Antibody mutations against a bacterial transcriptional regulator

The site on this bacterial transcriptional regulator posed a problem of mixed chemistry. A helix carrying both hydrophobic side chains and lysines lay beside a loop in which an arginine and an aspartate were almost neighbors, with partly polar strands alongside. An antibody had to cover the greasy parts without stranding the charged ones. All structures and binding outcomes described here were computed, with no affinity measurements behind them.

Target sequence: MGFFSKLFGSKKSESKNEQVEPTHYNDYLIYPEAKQEGGQFRIAGRICKEINGELKTHHFIRSDLLSSRHDAETFMIKKSEMFIDQMGEKMFD

Starting antibody Fv: VH: QVQLVQSGAEVKKPGSSVKVSCKASGGSFNADNIGWVRQAPGQGLEWMGVIDPLLRTADYPQRFQGRVTITADESTATAYMELRSLRSDDTAVYYCARTYIDPESGQLKEYWGQGTLVTVSS VL: DIQMTQSPSSLSASVGDRVTITCRASDMVNPYINWYQHKPGEAPKLLIYSTSNLQTGVPSRFSGSGSGTDFTLTINNLQPEDFATYYCQQEYGGLISFGGGTKVEIK

Here is the predicted structure of the unmutated complex.
Amino acid sequence: MGFFSKLFGSKKSESKNEQVEPTHYNDYLIYPEAKQEGGQFRIAGRICKEINGELKTHHFIRSDLLSSRHDAETFMIKKSEMFIDQMGEKMFD
Amino acid sequence: QVQLVQSGAEVKKPGSSVKVSCKASGGSFNADNIGWVRQAPGQGLEWMGVIDPLLRTADYPQRFQGRVTITADESTATAYMELRSLRSDDTAVYYCARTYIDPESGQLKEYWGQGTLVTVSS
Amino acid sequence: DIQMTQSPSSLSASVGDRVTITCRASDMVNPYINWYQHKPGEAPKLLIYSTSNLQTGVPSRFSGSGSGTDFTLTINNLQPEDFATYYCQQEYGGLISFGGGTKVEIK
């Protein structure tokens, strides 16, 4: 939201420009980025690791739909940690 | 290609149990949930539960709590559904199913096993 | 558990007809209604997901609509291959239940 400000300013407060903050796990970065689908949220996000100077990204998307963004992102992190434990760097192959 | 292949038909006596297998291939076994659905003759589809092979956690509808156990064996890429205390009205075709979501396109695809007929003779 | 009440339980129709099948949920489930087609000897086939989204490869004569607790599957210009049993299905909160089914038979 937000409409004009006269010159520089004056209207604030509304939606924040929050970026998803990553969770650090075993040299990986986990970005929970749940996808809203109607009134539910799909478990989704990215698992990243720097390997040989390059940032590798695994796109982690599940069929799971949950009723809140918070729950979907909490489960994304939990499932990503388990996935990292089981797959390691093979997830980038 | 994602594929689900189920164990063969079974004939069981009342009071016994059955364990139907569902072998997954063509993708990562831990990538997503595996669900189980049955259909008795002349009846509708009935959800029996789901497992997340990654977390090894299963969920069941209340009517099957205590009678159904769904498990997964990552080493063989196989999910199992065990139904205990069989009755004649458990005669049905049992299906496993999995949803796959393409991370780039977002397209949803759903894969079903071929079905397993379980006959419970009274 | 959310209960799905599907109606009618059966109907007779001719090729070319427009067919309407309804589901009512015991609680709010929109947009979480899926629709399946099931023929004897085959696995169920997903037609519509999230109330109104047509699954890839499904003919456009199928459509879904609804909101709140009331949902509809419509088949326009019924074809011979459409004689089957149709199920609505909800998956709200990670739990799944099916409607009782609607058998569409040739008149």

Residues are numbered sequentially along each chain rather than by an antibody convention. Each mutant was made from the best design so far and compared with it.

Heavy D32E lengthened a CDR-H1 aspartate that formed a salt bridge with target Arg62 and hydrogen-bonded to the backbone and side chain of Ser63, close to the like charge of Asp64. The mutation was predicted to be strongly deleterious. Glutamate kept the Ser63 bonds, but the pose shifted and the salt bridge disappeared. Since the charge was unchanged, the extra methylene probably spoiled a close geometric fit.

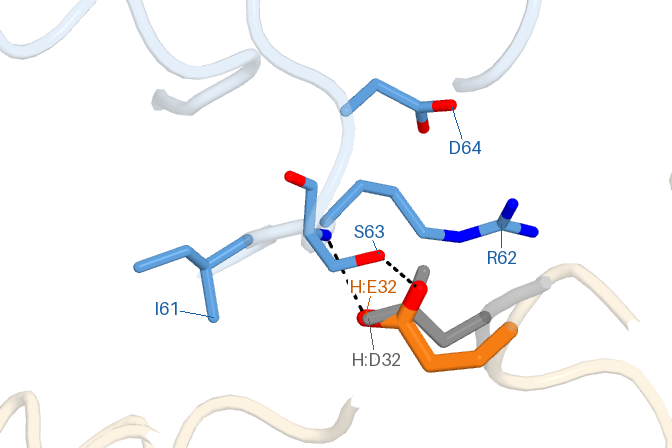
Heavy D32E beside target Arg62, Ser63 and Asp64, with the old side chain gray, the new one orange and target residues blue. Throughout, dashed lines are the polar contacts of just the one model drawn; only those that persist from model to model count as bonds in the text.

Heavy L54T replaced a CDR-H2 leucine that lay against Lys79, Met82 and Phe83 of the target helix and bonded through its backbone to Gln86. This was predicted to be highly deleterious. Threonine reached only Met82, and in the altered pose heavy Asp32, Asn33 and Asp52 lost their polar links to target Arg62. The shorter, more polar side chain apparently could not fill the leucine's place.

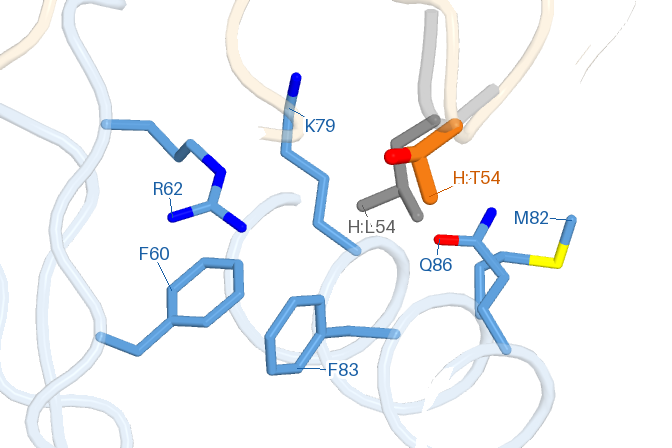
Heavy L54T near target Arg62, Lys79, Met82, Phe83 and Gln86.

Heavy A31D + D52Y + P103M came with light E91L. Heavy Ala31 had bonded through its backbone to target Arg62, and heavy Asp52 had formed salt bridges with Arg62 and Lys79. Heavy Pro103 only grazed target His59 and Ile61, as light Glu91 did Gln40 and Leu65. The combination was predicted to be severely deleterious. The antibody moved, placing Tyr52 against target Leu66 and Phe75 and Met103 against Met82, Phe83 and Gln86. These hydrophobic contacts seemed a poor exchange for the lost polar ones, though no single mutation could be blamed.

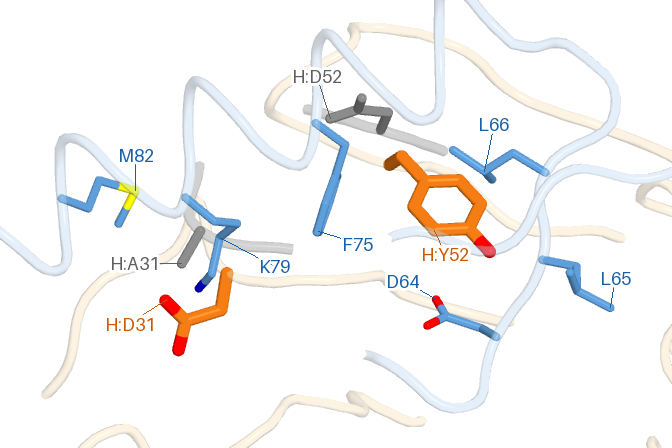
Heavy D52Y + A31D near target Leu66, Phe75, Lys79 and Met82, with the old antibody laid onto the new pose.

Heavy G106E + light G93N added side chains to CDR-H3 and CDR-L3. Heavy Gly106 had no stable contact, while light Gly93 made a backbone hydrogen bond to target Gln40. The pair was predicted to be beneficial and was carried forward. Glu106 formed a salt bridge with target Lys35, and Asn93 kept the Gln40 bond while bonding to the backbone and side chain of Ser67. Either or both may have outweighed a shift that cost heavy Asp32, Asn33 and Asp52 their polar links to target Arg62.

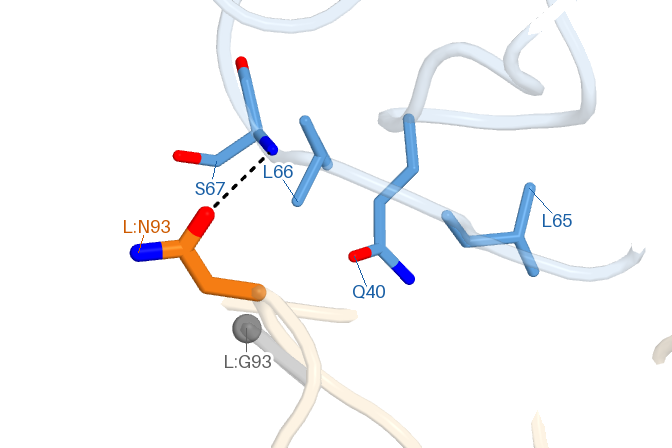
Light G93N beside target Gln40, Leu65, Leu66 and Ser67.

Heavy D32L + I101V altered the aspartate bonded to target Ser63 and a CDR-H3 isoleucine resting on Arg42, Ile61 and Ser63. The predicted effect was strongly deleterious, and the complex could not be modelled reliably. Leucine cannot make the aspartate's side-chain hydrogen bonds, which was a plausible cause, but this mutant did not separate the two changes.

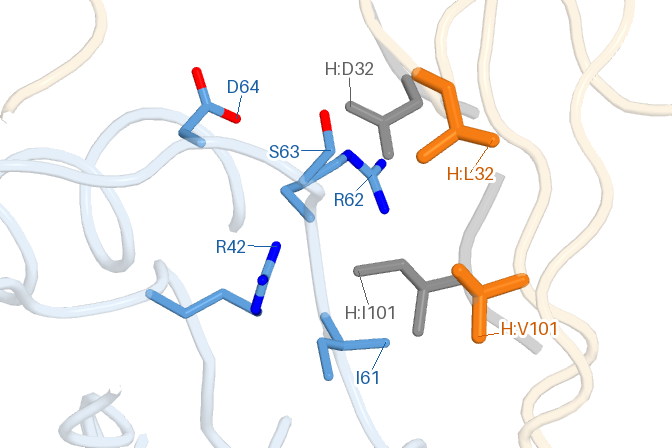
Heavy D32L + I101V laid onto the earlier design's pose, near target Arg42, Ile61, Arg62 and Ser63.

Heavy D32W + light N93S changed the partners of target Ser63 and Ser67, respectively. Together they were predicted to be highly deleterious. No dependable binding geometry emerged. A bulky indole may not have fitted the aspartate's polar niche, and the shorter serine may have contributed.

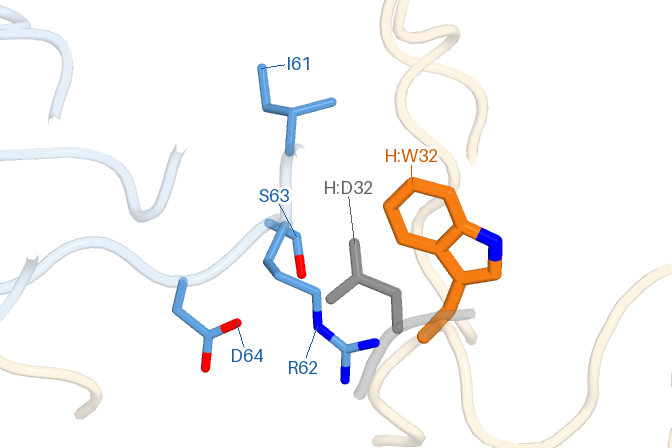
Heavy D32W near target Ile61, Arg62, Ser63 and Asp64.

Light Y32W enlarged a CDR-L1 ring that rested against target Gly38. It was predicted to be neutral and was not kept. Tryptophan also touched target Glu37, and light Glu91 gained a bond to the backbone of Leu65, but the extra contact brought no evident advantage.

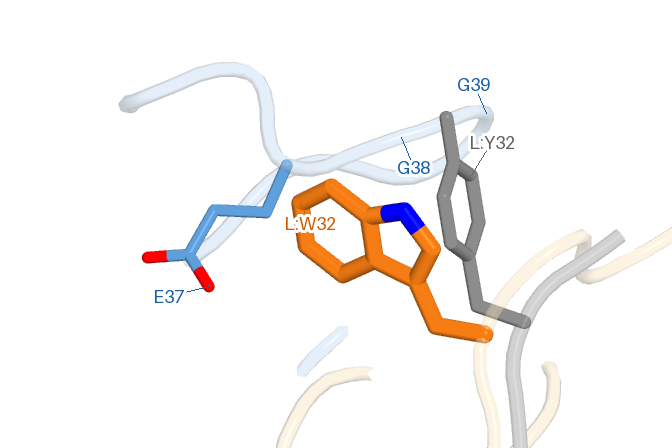
Light Y32W beside target Glu37, Gly38 and Gly39.

Heavy N33R + D52E + L54F + T99M enlarged four residues. Asn33 had hydrogen-bonded to target Asp64, Asp52 had paired with Lys79, Leu54 had covered Lys79, Met82 and Phe83, and Thr99 had touched Ser63. This mutant was predicted to be severely deleterious. Arg33 bonded to Ser63 instead, and Glu52 paired with both Arg62 and Lys79 but approached the like-charged Asp64. Phe54 retained only Met82, and Met99 hardly reached Ser63. Poorer packing probably outweighed the new polar contacts.

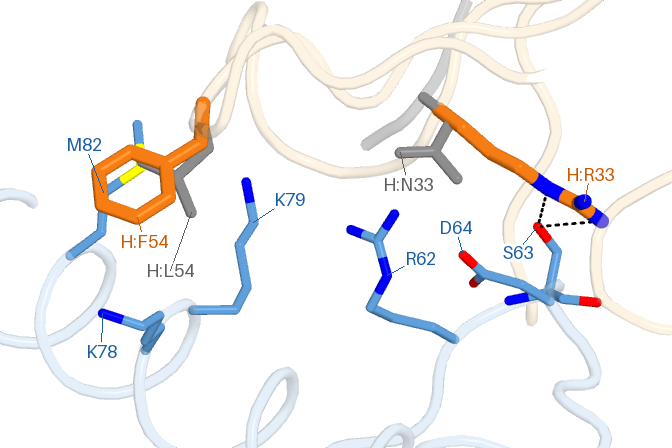
Heavy L54F + N33R near target Ser63, Asp64, Lys79 and Met82, with the old antibody laid onto the new pose.

Light G94N changed a CDR-L3 glycine whose backbone bonded to that of target Leu65. Predicted to be beneficial, it joined the best design so far. Asn94 kept that bond, added hydrogen bonds to target Asp64 and the Leu65 backbone, and nestled against Leu66. As the pose adjusted, light Asn93 also paired backbone to backbone with Leu65. A small amide appeared well suited to the exposed polar groups of this loop.

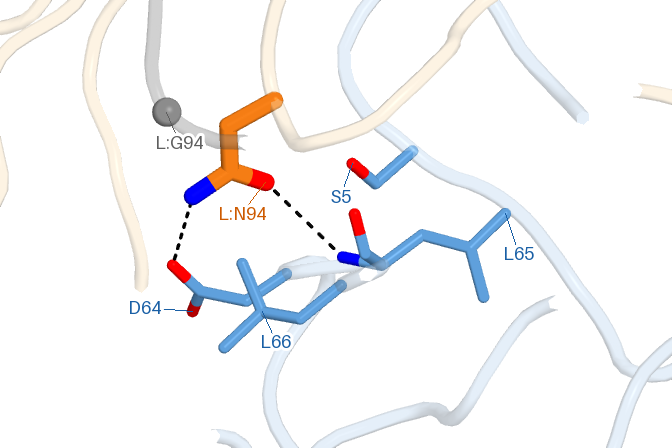
Light G94N beside target Asp64, Leu65 and Leu66.

Heavy L55R put a charge in place of a leucine lying across target Phe75, Lys78, Lys79 and Met82. The prediction was deleterious. Arginine lost the Lys78 contact, and the pose shifted, bringing light Tyr32 to target Arg42 and Leu65. Leucine could cover the hydrocarbon stems of the lysines, whereas arginine probably suffered from their positive charge.

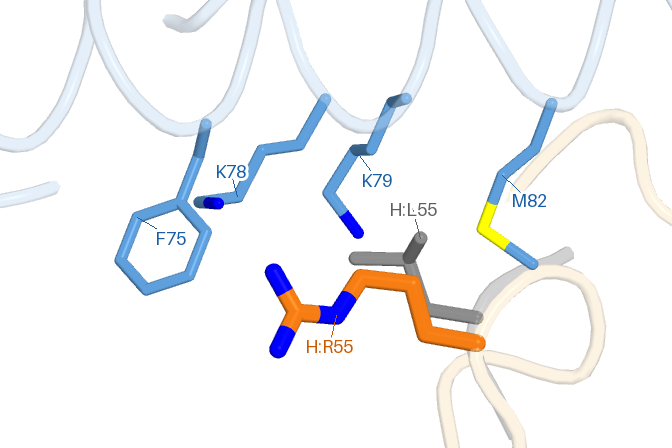
Heavy L55R against target Phe75, Lys78, Lys79 and Met82.

Heavy D52N + I101V neutralized the partner of target Lys79 and trimmed the residue covering Arg42, Ile61 and Ser63. The pair was predicted to be strongly deleterious, with no trustworthy model of the complex. Losing a carboxylate beside a basic patch was a reasonable explanation, although the valine remained a possible contributor.

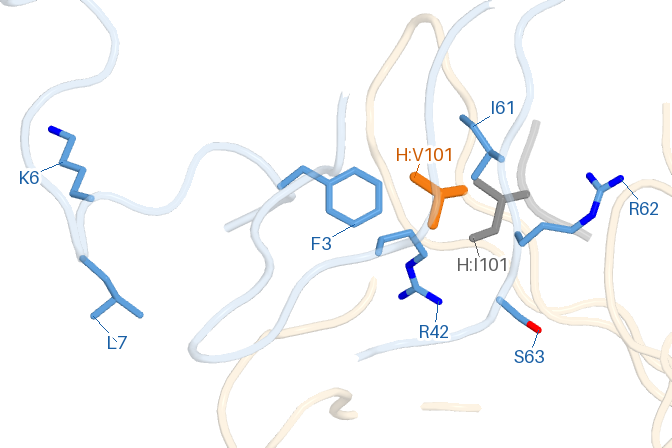
Heavy I101V near target Arg42, Ile61, Arg62 and Ser63.

Heavy A97G + L108N and light N34L + Q89Y together changed residues with no persistent target contact. The set was predicted to be deleterious. The replacements made no lasting contact either, yet the pose moved. Heavy Asp52 regained target Arg62, while heavy Thr99 left Ser63 and light Asn93 lost its backbone pairing with Leu65. The effect was presumably indirect, perhaps through the packing that supports the binding loops.

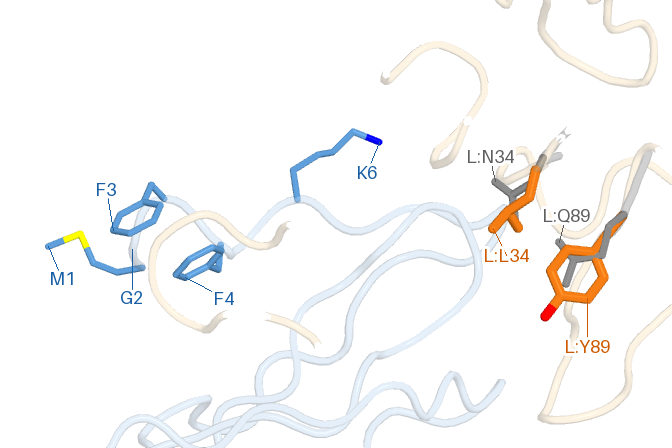
Light N34L + Q89Y with target Met1, Gly2, Phe3, Phe4 and Lys6.

Light E91H + N94W replaced a glutamate that touched target Leu65 and bonded through its backbone to Gln40, along with the asparagine bonded to Asp64 and Leu65. This too was predicted to be deleterious. His91 only brushed Leu65, Trp94 found no stable partner, and light Asn93 lost its Gln40 bond. Heavy Asp32, Asn33 and Asp52 recovered their links to target Arg62 in the new pose, but that apparently did not make up for loosening CDR-L3.

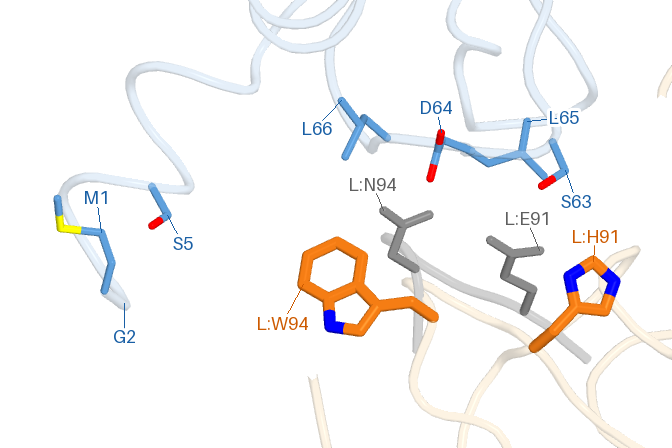
Light N94W + E91H near target Ser63, Asp64, Leu65 and Leu66.

Heavy N33L exchanged the amide bonded to target Asp64 for a hydrocarbon of similar size. The swap was predicted to be deleterious. Leucine still touched Asp64 in a shifted pose, probably covering the carboxylate without replacing its hydrogen bond.

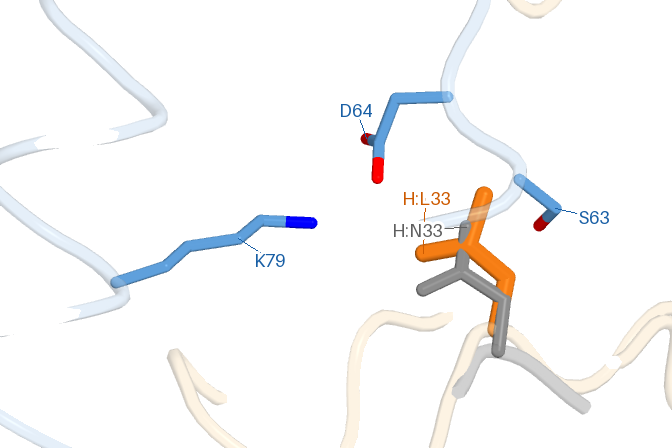
Heavy N33L near target Ser63, Asp64 and Lys79.

Heavy N30I was combined with light Y32V + N53R + E91T. Heavy Asn30 had bonded to target Gln86 and, through its backbone, to Arg62. Light Tyr32 had touched target Met1, Glu37 and Gly38, light Glu91 had contacted Gln40 and Leu65, and light Asn53 had no regular partner. The combination was predicted to be beneficial, and all four mutations were retained. Ile30 kept the backbone bond and settled against Phe83, Gln86 and Met87, while Val32 lay against Leu65. Thr91 preserved the glutamate's contacts, and Arg53 made no steady ones. The pose also shifted, restoring the polar links from heavy Asp32, Asn33 and Asp52 to target Arg62. Better hydrophobic coverage and this restored network were likely reasons, but their shares could not be separated.

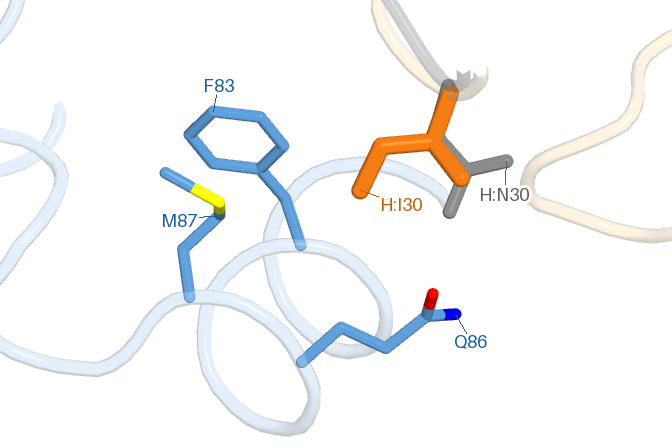
Heavy N30I against target Phe83, Gln86 and Met87.

Heavy I30T + D32Y + T99Y came with light V32I. Heavy Ile30 had covered target Phe83, Gln86 and Met87, heavy Asp32 had engaged Arg62 and Ser63, heavy Thr99 had touched Ser63, and light Val32 had touched Leu65. The result was predicted to be highly deleterious. Thr30 kept only its backbone bond, and both tyrosines made merely glancing contact, although light Ile32 held Leu65 and reached Glu37. Losing both the helix packing and the aspartate's bonds probably dominated.

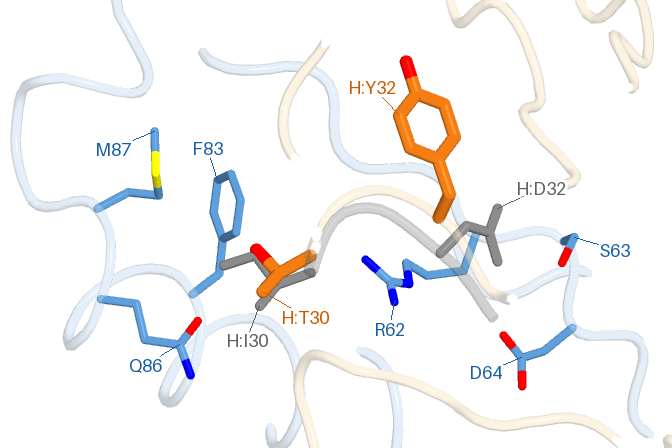
Heavy I30T + D32Y near target Arg62, Ser63, Phe83, Gln86 and Met87.

Heavy I101V + E110D shortened the isoleucine over target Arg42, Ile61 and Ser63 and a glutamate with no stable target contact. The pair was predicted to be neutral and was not adopted. Valine reached the same residues, though heavy Ile30 lost its backbone bond to target Arg62. This tolerance pointed to heavy D32L and D52N as the likelier causes of the earlier losses involving I101V, with the caveat that the backgrounds differed.

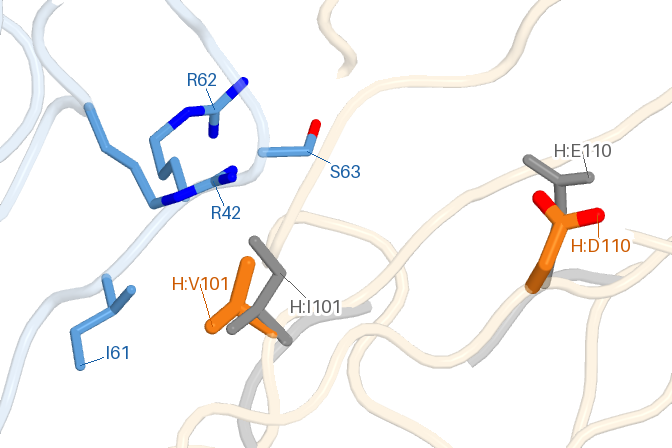
Heavy I101V + E110D with target Arg42, Ile61, Arg62 and Ser63.

The best design overall carried heavy N30I + G106E and light Y32V + N53R + E91T + G93N + G94N. It was predicted to bind far better than the starting antibody, and its interface was modelled with confidence.

Final antibody Fv: VH: QVQLVQSGAEVKKPGSSVKVSCKASGGSFIADNIGWVRQAPGQGLEWMGVIDPLLRTADYPQRFQGRVTITADESTATAYMELRSLRSDDTAVYYCARTYIDPESEQLKEYWGQGTLVTVSS VL: DIQMTQSPSSLSASVGDRVTITCRASDMVNPVINWYQHKPGEAPKLLIYSTSRLQTGVPSRFSGSGSGTDFTLTINNLQPEDFATYYCQQTYNNLISFGGGTKVEIK

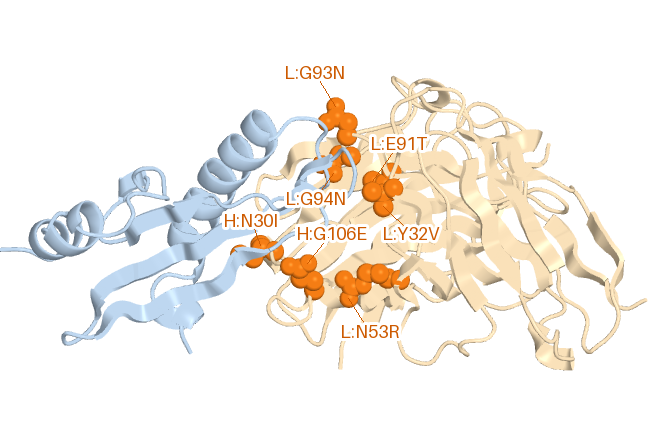
The final complex, with the target pale blue, the antibody pale orange and side chains that differ from the start as orange spheres.

The predictions favored short polar side chains along the target loop from Arg62 to Ser67. Heavy Asp32 served Arg62 and Ser63, heavy Asn33 served Arg62 and Asp64, and heavy Asp52 joined Arg62 to Lys79. Every mutant that changed one of these fared worse, though only positions 32 and 33 were tested alone. The Arg62 links themselves were no guide to outcome, since they vanished in one improved mutant and returned in a poorer one. Asparagines at light 93 and 94 suited the rest of the loop, with the clearest evidence for Asn94.

On the target helix, the predictions favored aliphatic residues: leucine at heavy 54 and 55 and, on evidence from combined mutations, isoleucine at heavy 30. Isoleucine or valine at heavy 101 covered target Ile61, while heavy Glu106 opposite Lys35 and light Val32 against Leu65 each belonged to a beneficial combination. The changes to avoid were longer or bulkier residues in the polar network, a hydrocarbon in place of the hydrogen-bond donor to target Asp64, a small polar residue at heavy 54, and positive charge beside the helix lysines.